Side-chain replacements in a minibinder for a DGQHR domain-containing protein

The target is a DGQHR domain-containing protein from Staphylococcaceae, or possibly one domain of it: MNLYIIDGQHRVEALKELNIPLIDATIHENLTVEEEAEMYYGINDRPAKSPNSKGKSSLKFGDVAAIEIEEAVTNIGMKIDYDKNVNSDGYIMAYAALQNIHKRYGKDMLEIVLQVINSAYGKDKRNYQSFMMKGFADFISKFGSSIDLNHLINRLQDVGFEGFMQEVNKNKVSFSTKKESLPFTLVEIYNKRKHNKNKLDKRLLFI

The starting binder is a three-helix miniprotein of 67 residues: MLTFAEAFARVEAALEAIRANAPPERRERAERIVRSGSGYLRWIARNPDEVTDQELSDYLELLLRQL

Co-folded model of the target and the binder:
Amino acid sequence: MNLYIIDGQHRVEALKELNIPLIDATIHENLTVEEEAEMYYGINDRPAKSPNSKGKSSLKFGDVAAIEIEEAVTNIGMKIDYDKNVNSDGYIMAYAALQNIHKRYGKDMLEIVLQVINSAYGKDKRNYQSFMMKGFADFISKFGSSIDLNHLINRLQDVGFEGFMQEVNKNKVSFSTKKESLPFTLVEIYNKRKHNKNKLDKRLLFI
Amino acid sequence: MLTFAEAFARVEAALEAIRANAPPERRERAERIVRSGSGYLRWIARNPDEVTDQELSDYLELLLRQL
């Protein structure tokens, strides 16, 4: 147990030695059937009973949630690819993510998420993948009114979409998925040009 | 104020007690917290210059209070 007597440089080795069983057990044992389905189906949805098909039907029947989701998307000048046959810029194909955000956080959060993404990166279909929309929703929900949205948008534009994806993929090594790494990456990007007193506390993501 | 070793040991002890003795609802909550925090700890291990010893000890104390 000489590892307990650590200067700052040797702390990393002790942390690795003590965390390996906890981390490995968490990674292998904590993926549920629902988490695996979300990881698997979030981008490559399966045909039978697809959320897109159910959403199209729900909109036709005047369902309030389906109407609010449709309005949030049209408010940024985009459309929903209900049949998953367009696969083009200006269309959002990840309807399940839109539903998840609406159900979990409400219509106002869905509108803010879409507006922020659209203001930063425009209508490219890659901007509206499941992990993008859900990650932005989680970030904005966690920090709320502490976020200066204009600052966030400016920082995202400065980094650019490719630079942002590079940072998300870099952090994915530690967080396992793009969805989990994205809120942390947003905090890093947001904080870089902030005075310490105005920084978001990234620890809040992990409690 | 706890040292790193003290804070880490208390977190381990709290997790072991919860897993052994706590009702299902509290175990489930602790597992969500550990899952979330494990990614951050892995990031710290890969980025040692980004987090001071004090910042790491402060996080472990915060984590302990959430358990």

At the outset, the binder's second and third helices meet a largely helical site near the target's C-terminus, where Phe175, Phe184, Phe206 and Ile207 lie among polar residues such as Ser174 and Arg203. The binder also reaches the target's N-terminal region, from Arg11 to Glu35. All structures and binding effects described here are inferred by computation, not observed. Each step alters the best design so far, called the template, and is judged against it.

In the first step, isoleucine in place of Tyr59, in the binder's third helix, probably impairs binding severely, according to the prediction. The tyrosine lies against target Arg203 and Phe206 and hydrogen bonds to the Phe206 backbone. With isoleucine, no reliable pose emerges. A short aliphatic side chain presumably cannot stand in for the broad ring and its hydroxyl, and Tyr59 stays.

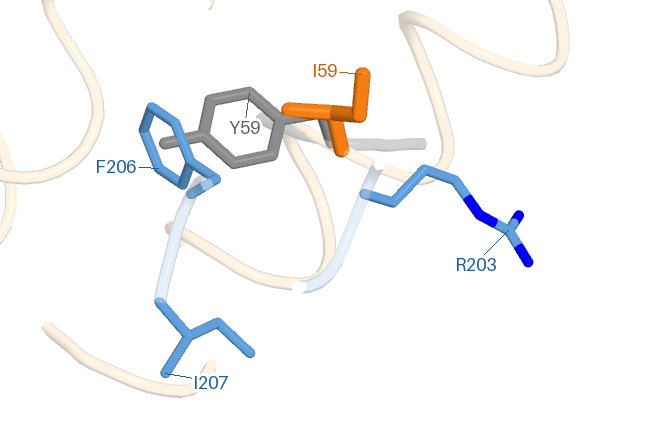
Isoleucine (orange) in place of binder Tyr59 (gray), with target Arg203, Phe206 and Ile207 in blue. Here and below, any dashes link polar atoms that lie close in one sampled model; the text follows the consensus of the predictions, so the two can differ.

Within the binder's second helix, isoleucine in place of Gly39 leaves predicted affinity about the same. Glycine only grazes target Ser174 and Phe175, whereas isoleucine reaches Phe175, Glu180 and Phe206. Other contacts are traded: binder Tyr40 leaves target Phe184, and a hydrogen bond to the target's Ser174 backbone passes from binder Arg42 to Arg46. Gains and losses may cancel, and the template is unchanged.

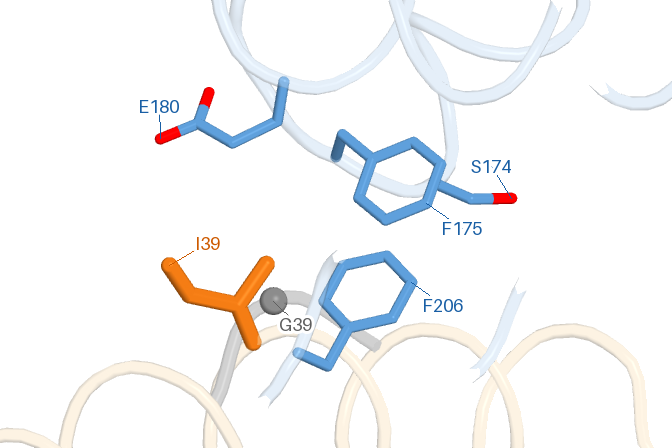
Isoleucine in place of binder Gly39, with target Ser174, Phe175, Glu180 and Phe206.

Asparagine in place of Arg35 together with glutamine in place of Arg42, both in the binder's second helix, seems to hurt modelled binding. Arg35 forms a salt bridge with target Glu35 and touches Thr26 and Asn30, while the asparagine meets Leu22 in a shifted pose. Arg42 contacts target Ile23 and hydrogen bonds to the Ser174 backbone, but glutamine makes only glancing contact. The loss of reach and charge at either position could be responsible, and both arginines stay.

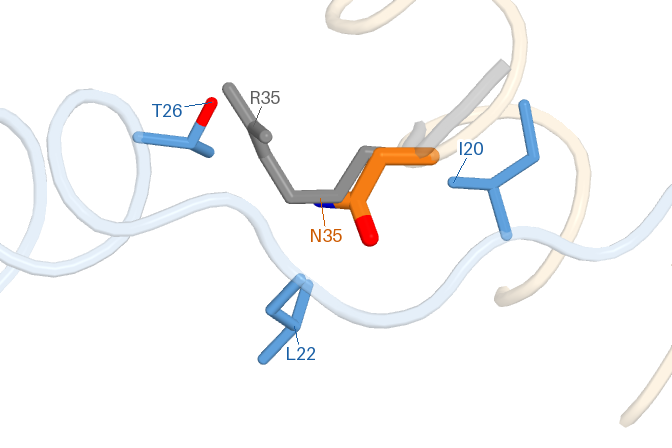
Asparagine in place of binder Arg35, with the old binder laid onto the new pose beside target Ile20, Leu22 and Thr26.

The mutation that puts histidine in place of binder Gly39 is predicted to spare affinity. The ring rests against target Phe175, which glycine scarcely reaches. Extra contact here evidently brings no net advantage, so the glycine remains.

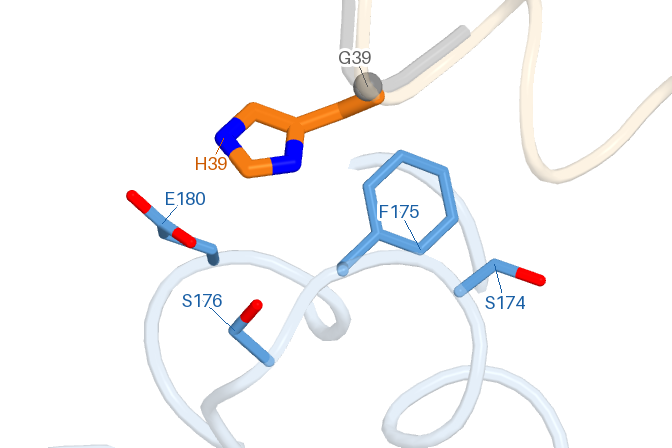
Histidine in place of binder Gly39, with target Ser174, Phe175, Ser176 and Glu180.

Serine in place of Thr52, in a binder loop, with aspartate in place of Glu61, in the third helix, probably makes no difference to computed binding. Threonine brushes target Arg11, and serine hydrogen bonds to it through the backbone. Neither acid at position 61 has a lasting target contact. Both replacements conserve the original chemistry, and neither is carried forward.

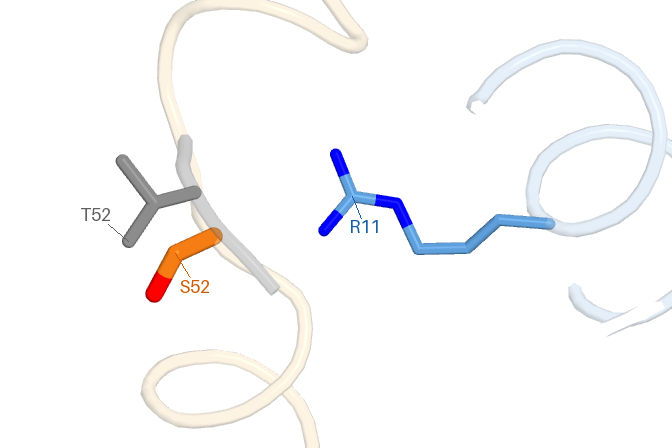
Serine in place of binder Thr52, with target Arg11.

Within the binder's first helix, tyrosine in place of Arg19 decreases predicted affinity. Arginine lightly touches target Leu22; tyrosine finds no steady partner, and the pose shifts. So small a change in contact does not explain the result. The template keeps Arg19.

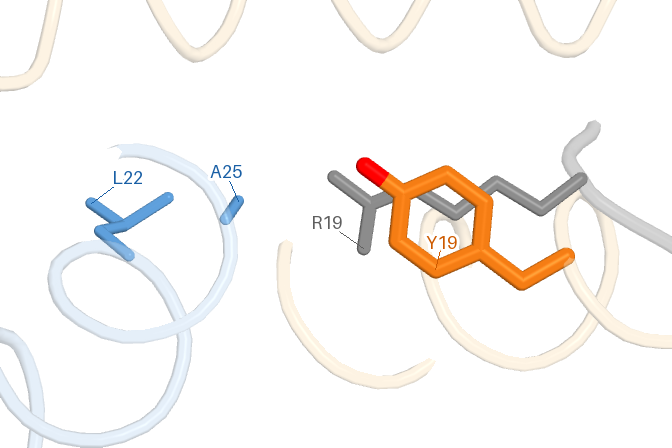
Tyrosine in place of binder Arg19, with target Leu22 and Ala25.

Methionine in place of Tyr40, in the binder's second helix, with glutamate in place of loop residue Thr52, seems to hurt modelled binding badly. In the template, Tyr40 sits against target Phe184, Lys202 and Phe206, while Thr52 is at the margin near Arg11. The variant cannot be placed on the target with confidence. Loss of aromatic packing is a plausible cause, although the new charge may contribute, and the pair is dropped.

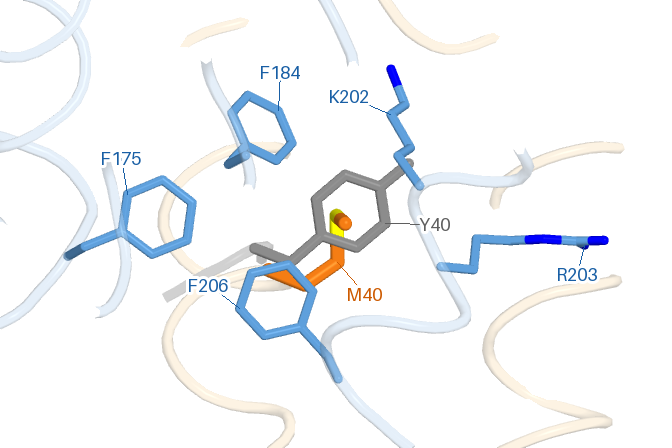
Methionine in place of binder Tyr40, with target Phe175, Phe184, Lys202, Arg203 and Phe206.

A double mutation in the binder's second helix, tyrosine in place of Arg42 and phenylalanine in place of Arg46, greatly compromises predicted affinity. Position 42 gives up target Ile23 and the Ser174 backbone hydrogen bond for contact with Leu15, and position 46 moves from Val173 to Ser174. Binder Asn47 gains a hydrogen bond to target Ser174, while binder Tyr40 loses Phe184. Rigid rings may suit this partly polar edge less well than flexible arginines, which are retained.

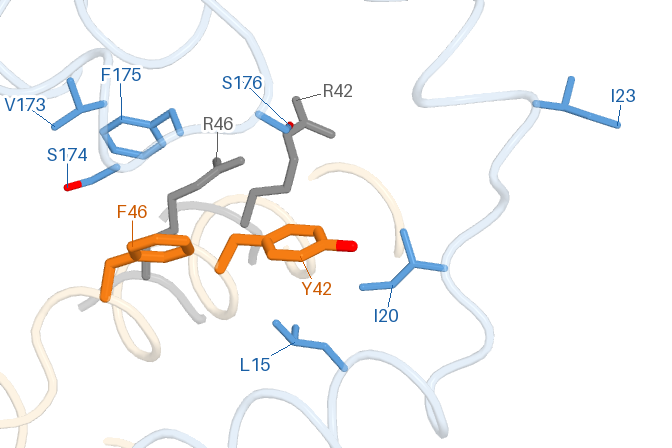
Tyrosine and phenylalanine in place of binder Arg42 and Arg46, with target residues including Leu15, Ile23, Val173 and Ser174.

Arginine in place of Leu64, in the binder's third helix, probably improves binding, by the computed comparison. Neither side chain has a steady contact with the target. The pose shifts, however, and binder Asp58 gains a salt bridge with target Arg203, while binder Val34 and Leu62 part from target Leu22 and Ile207, respectively. The benefit appears indirect, perhaps arising from the new charge pair. This variant becomes the template.

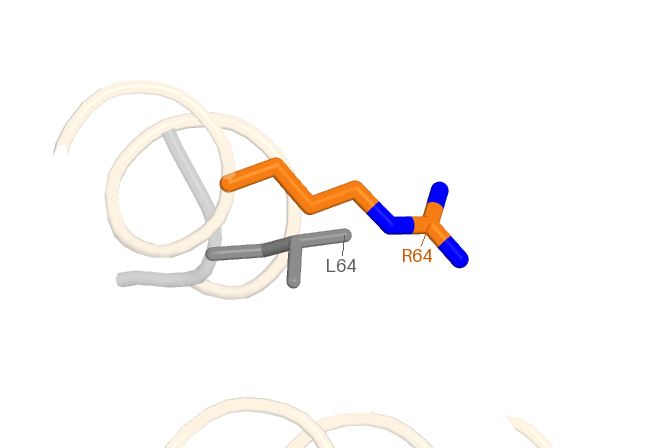
Arginine in place of binder Leu64, with the old binder laid onto the new pose and no target residue near enough to draw.

Within the binder, valine in place of Glu12 in the first helix and tryptophan in place of Ile33 in the second sharply decrease predicted affinity. Valine reaches target Leu22, where glutamate had no stable partner. Tryptophan keeps the isoleucine's contact with target Ile207 and adds a hydrogen bond to its backbone. Yet the pose moves, and binder Ser36 loses target Phe206. The bulky indole may displace the helix, though its effect is not isolated. Neither replacement is kept.

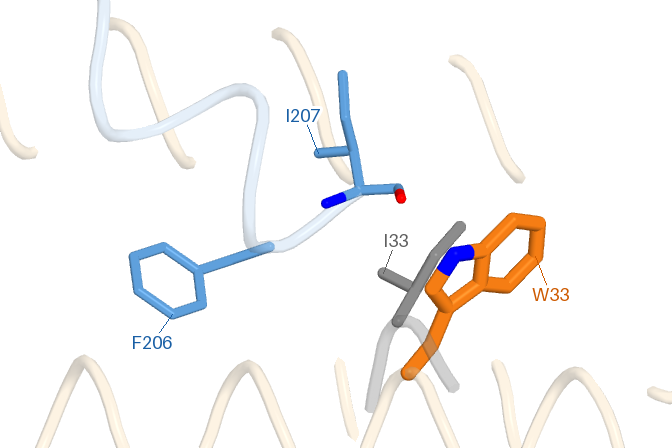
Tryptophan in place of binder Ile33, with target Phe206 and Ile207.

Leucine in place of Ile18 in the binder's first helix, with threonine in place of Ser36 in the second, seems to help modelled binding. Position 18 has no steady target contact before or after, and threonine, like serine, lies against target Phe206. The pose shifts, bringing binder Arg32 near target Lys142, a pairing of like charges that would hardly explain a gain. Threonine's extra methyl group may suit the aromatic ring, or leucine may favor the binder's helix. Both enter the template.

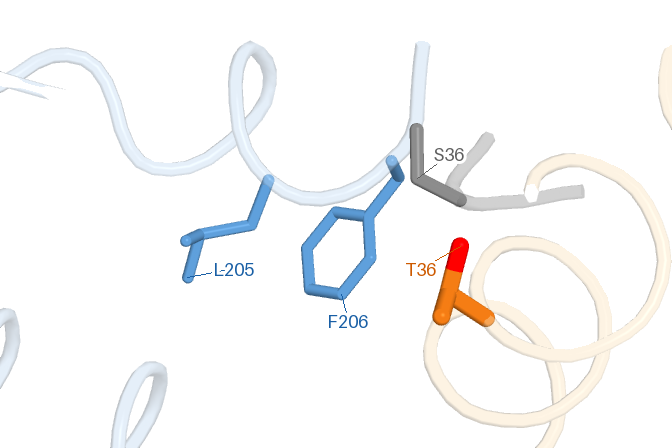
Threonine in place of binder Ser36, with target Leu205 and Phe206.

The mutation that puts methionine in place of Leu63, in the binder's third helix, compromises expected affinity. Leucine skims target Phe206 and Ile207, and methionine skims only Ile207. These contacts are too faint to account for the result with any certainty. Leu63 stays.

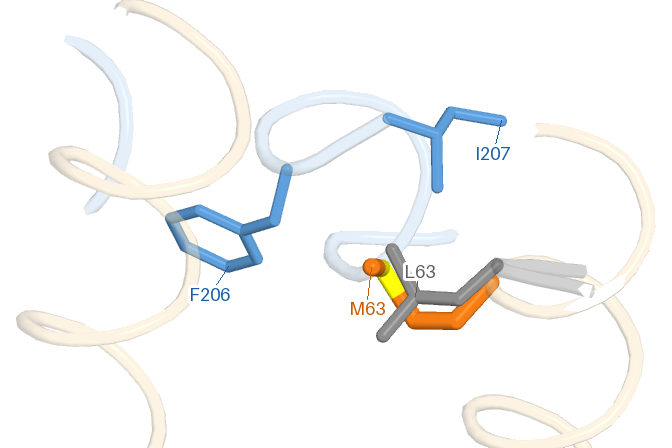
Methionine in place of binder Leu63, with target Phe206 and Ile207.

Isoleucine in place of the neighboring binder residue, Leu62, probably impairs computed binding. Leucine rests against target Arg203, whereas isoleucine meets Ile207 instead, and in the shifted pose binder Tyr59 loses its own contact with Ile207. Branching close to the backbone may fit poorly here, even with size and hydrophobicity unchanged. The replacement is set aside.

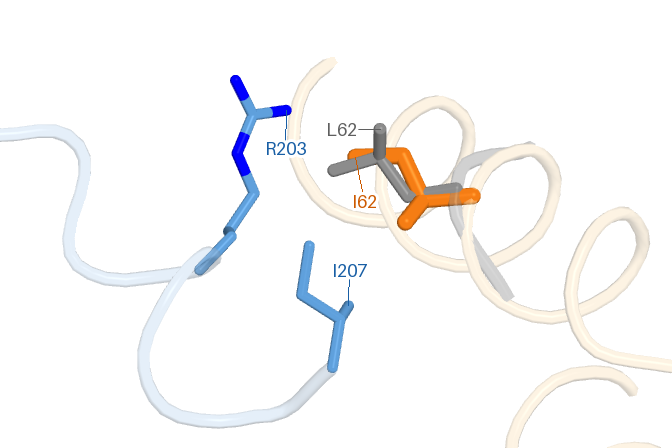
Isoleucine in place of binder Leu62, with target Arg203 and Ile207.

Within the present template, isoleucine in place of binder Gly39 greatly decreases predicted affinity. It turns the glycine's faint contact with target Phe175 into close packing, but the pose shifts. Binder Arg35 loses its packing against target Glu180, and binder Tyr40 leaves Phe184. A new hydrogen bond from binder Arg42 to target Ser176 does not compensate, nor does the separation of binder Arg32 from Lys142. Since the same replacement is neutral in the starting design, the present pose may leave less room for it. Glycine is retained.

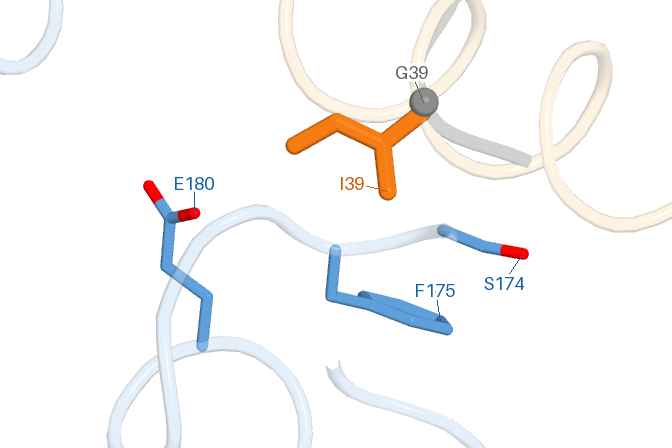
Isoleucine in place of binder Gly39, with the old binder laid onto the new pose beside target Ser174, Phe175 and Glu180.

Histidine in place of binder Arg35, with tyrosine in place of Arg42, seems to hurt modelled binding severely. In this template Arg35 forms a salt bridge with target Glu180, to which histidine offers only a hydrogen bond. Tyrosine touches target Val173 and Ser174 but lacks the arginine's bond to the Ser174 backbone. The pose also moves, and binder Trp43 loses target Phe175. Either polar loss could matter, and the template stands.

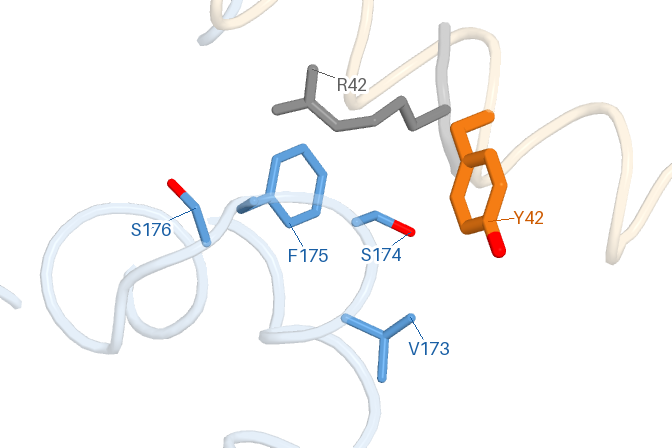
Tyrosine in place of binder Arg42, with target Val173, Ser174, Phe175 and Ser176.

The mutation that puts methionine in place of binder Leu62 boosts predicted affinity. Methionine preserves the leucine's contact with target Arg203 and extends to Leu204 and Ile207. Its flexible, unbranched chain apparently spans a surface that leucine and isoleucine each cover only in part. The replacement is adopted.

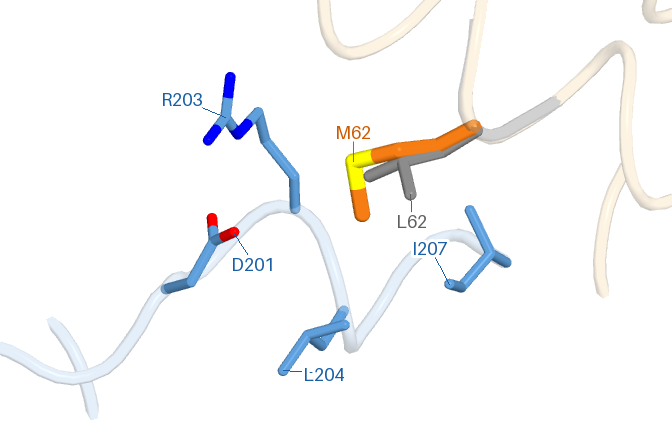
Methionine in place of binder Leu62, with the old binder laid onto the new pose beside target Asp201, Arg203, Leu204 and Ile207.

The best design overall carries Leu18, Thr36, Met62 and Arg64, has a confidently modelled interface, and is predicted to bind far better than the start. Its sequence is: MLTFAEAFARVEAALEALRANAPPERRERAERIVRTGSGYLRWIARNPDEVTDQELSDYLEMLRRQL

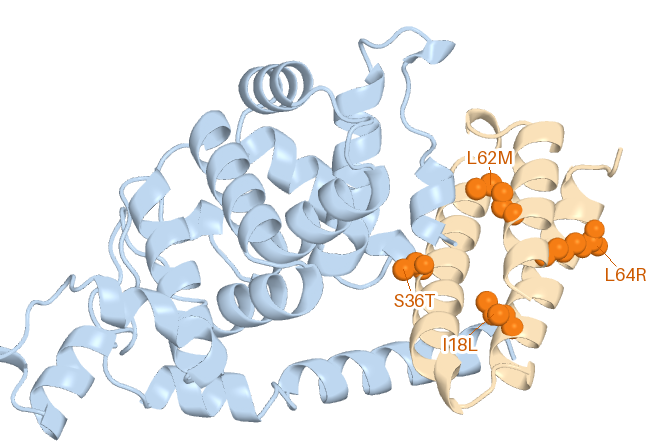
The whole final complex, with the target pale blue, the binder pale orange and the side chains that differ from the start as orange spheres.

The predictions favor a binder whose second and third helices cover the target's C-terminal site; the early contacts with the N-terminal region are absent from the final interface. Aromatic side chains occupy the center, with binder Tyr40 against target Phe184, Arg203 and Phe206, binder Trp43 against Ser174, Phe175 and Phe184, and binder Tyr59 hydrogen bonded to the Phe206 backbone. Beside them, methionine is preferred at binder position 62 and leucine at 63. Around the rim, the favored designs pair binder Arg35 with target Glu180, binder Asp58 with target Arg203, and binder Arg42 with the target's Ser174 backbone. The binder's Arg64 appears to help indirectly, and its Thr36 and Leu18 are supported only as a pair.

The predictions disfavor isoleucine at binder positions 59 and 62, tyrosine at 19, and the paired replacements that remove Tyr40, remove the rim arginines or bring tryptophan to position 33. Glycine is the safest choice at 39, where added bulk is at best neutral and, in the later pose, isoleucine carries a large predicted cost despite making closer contact.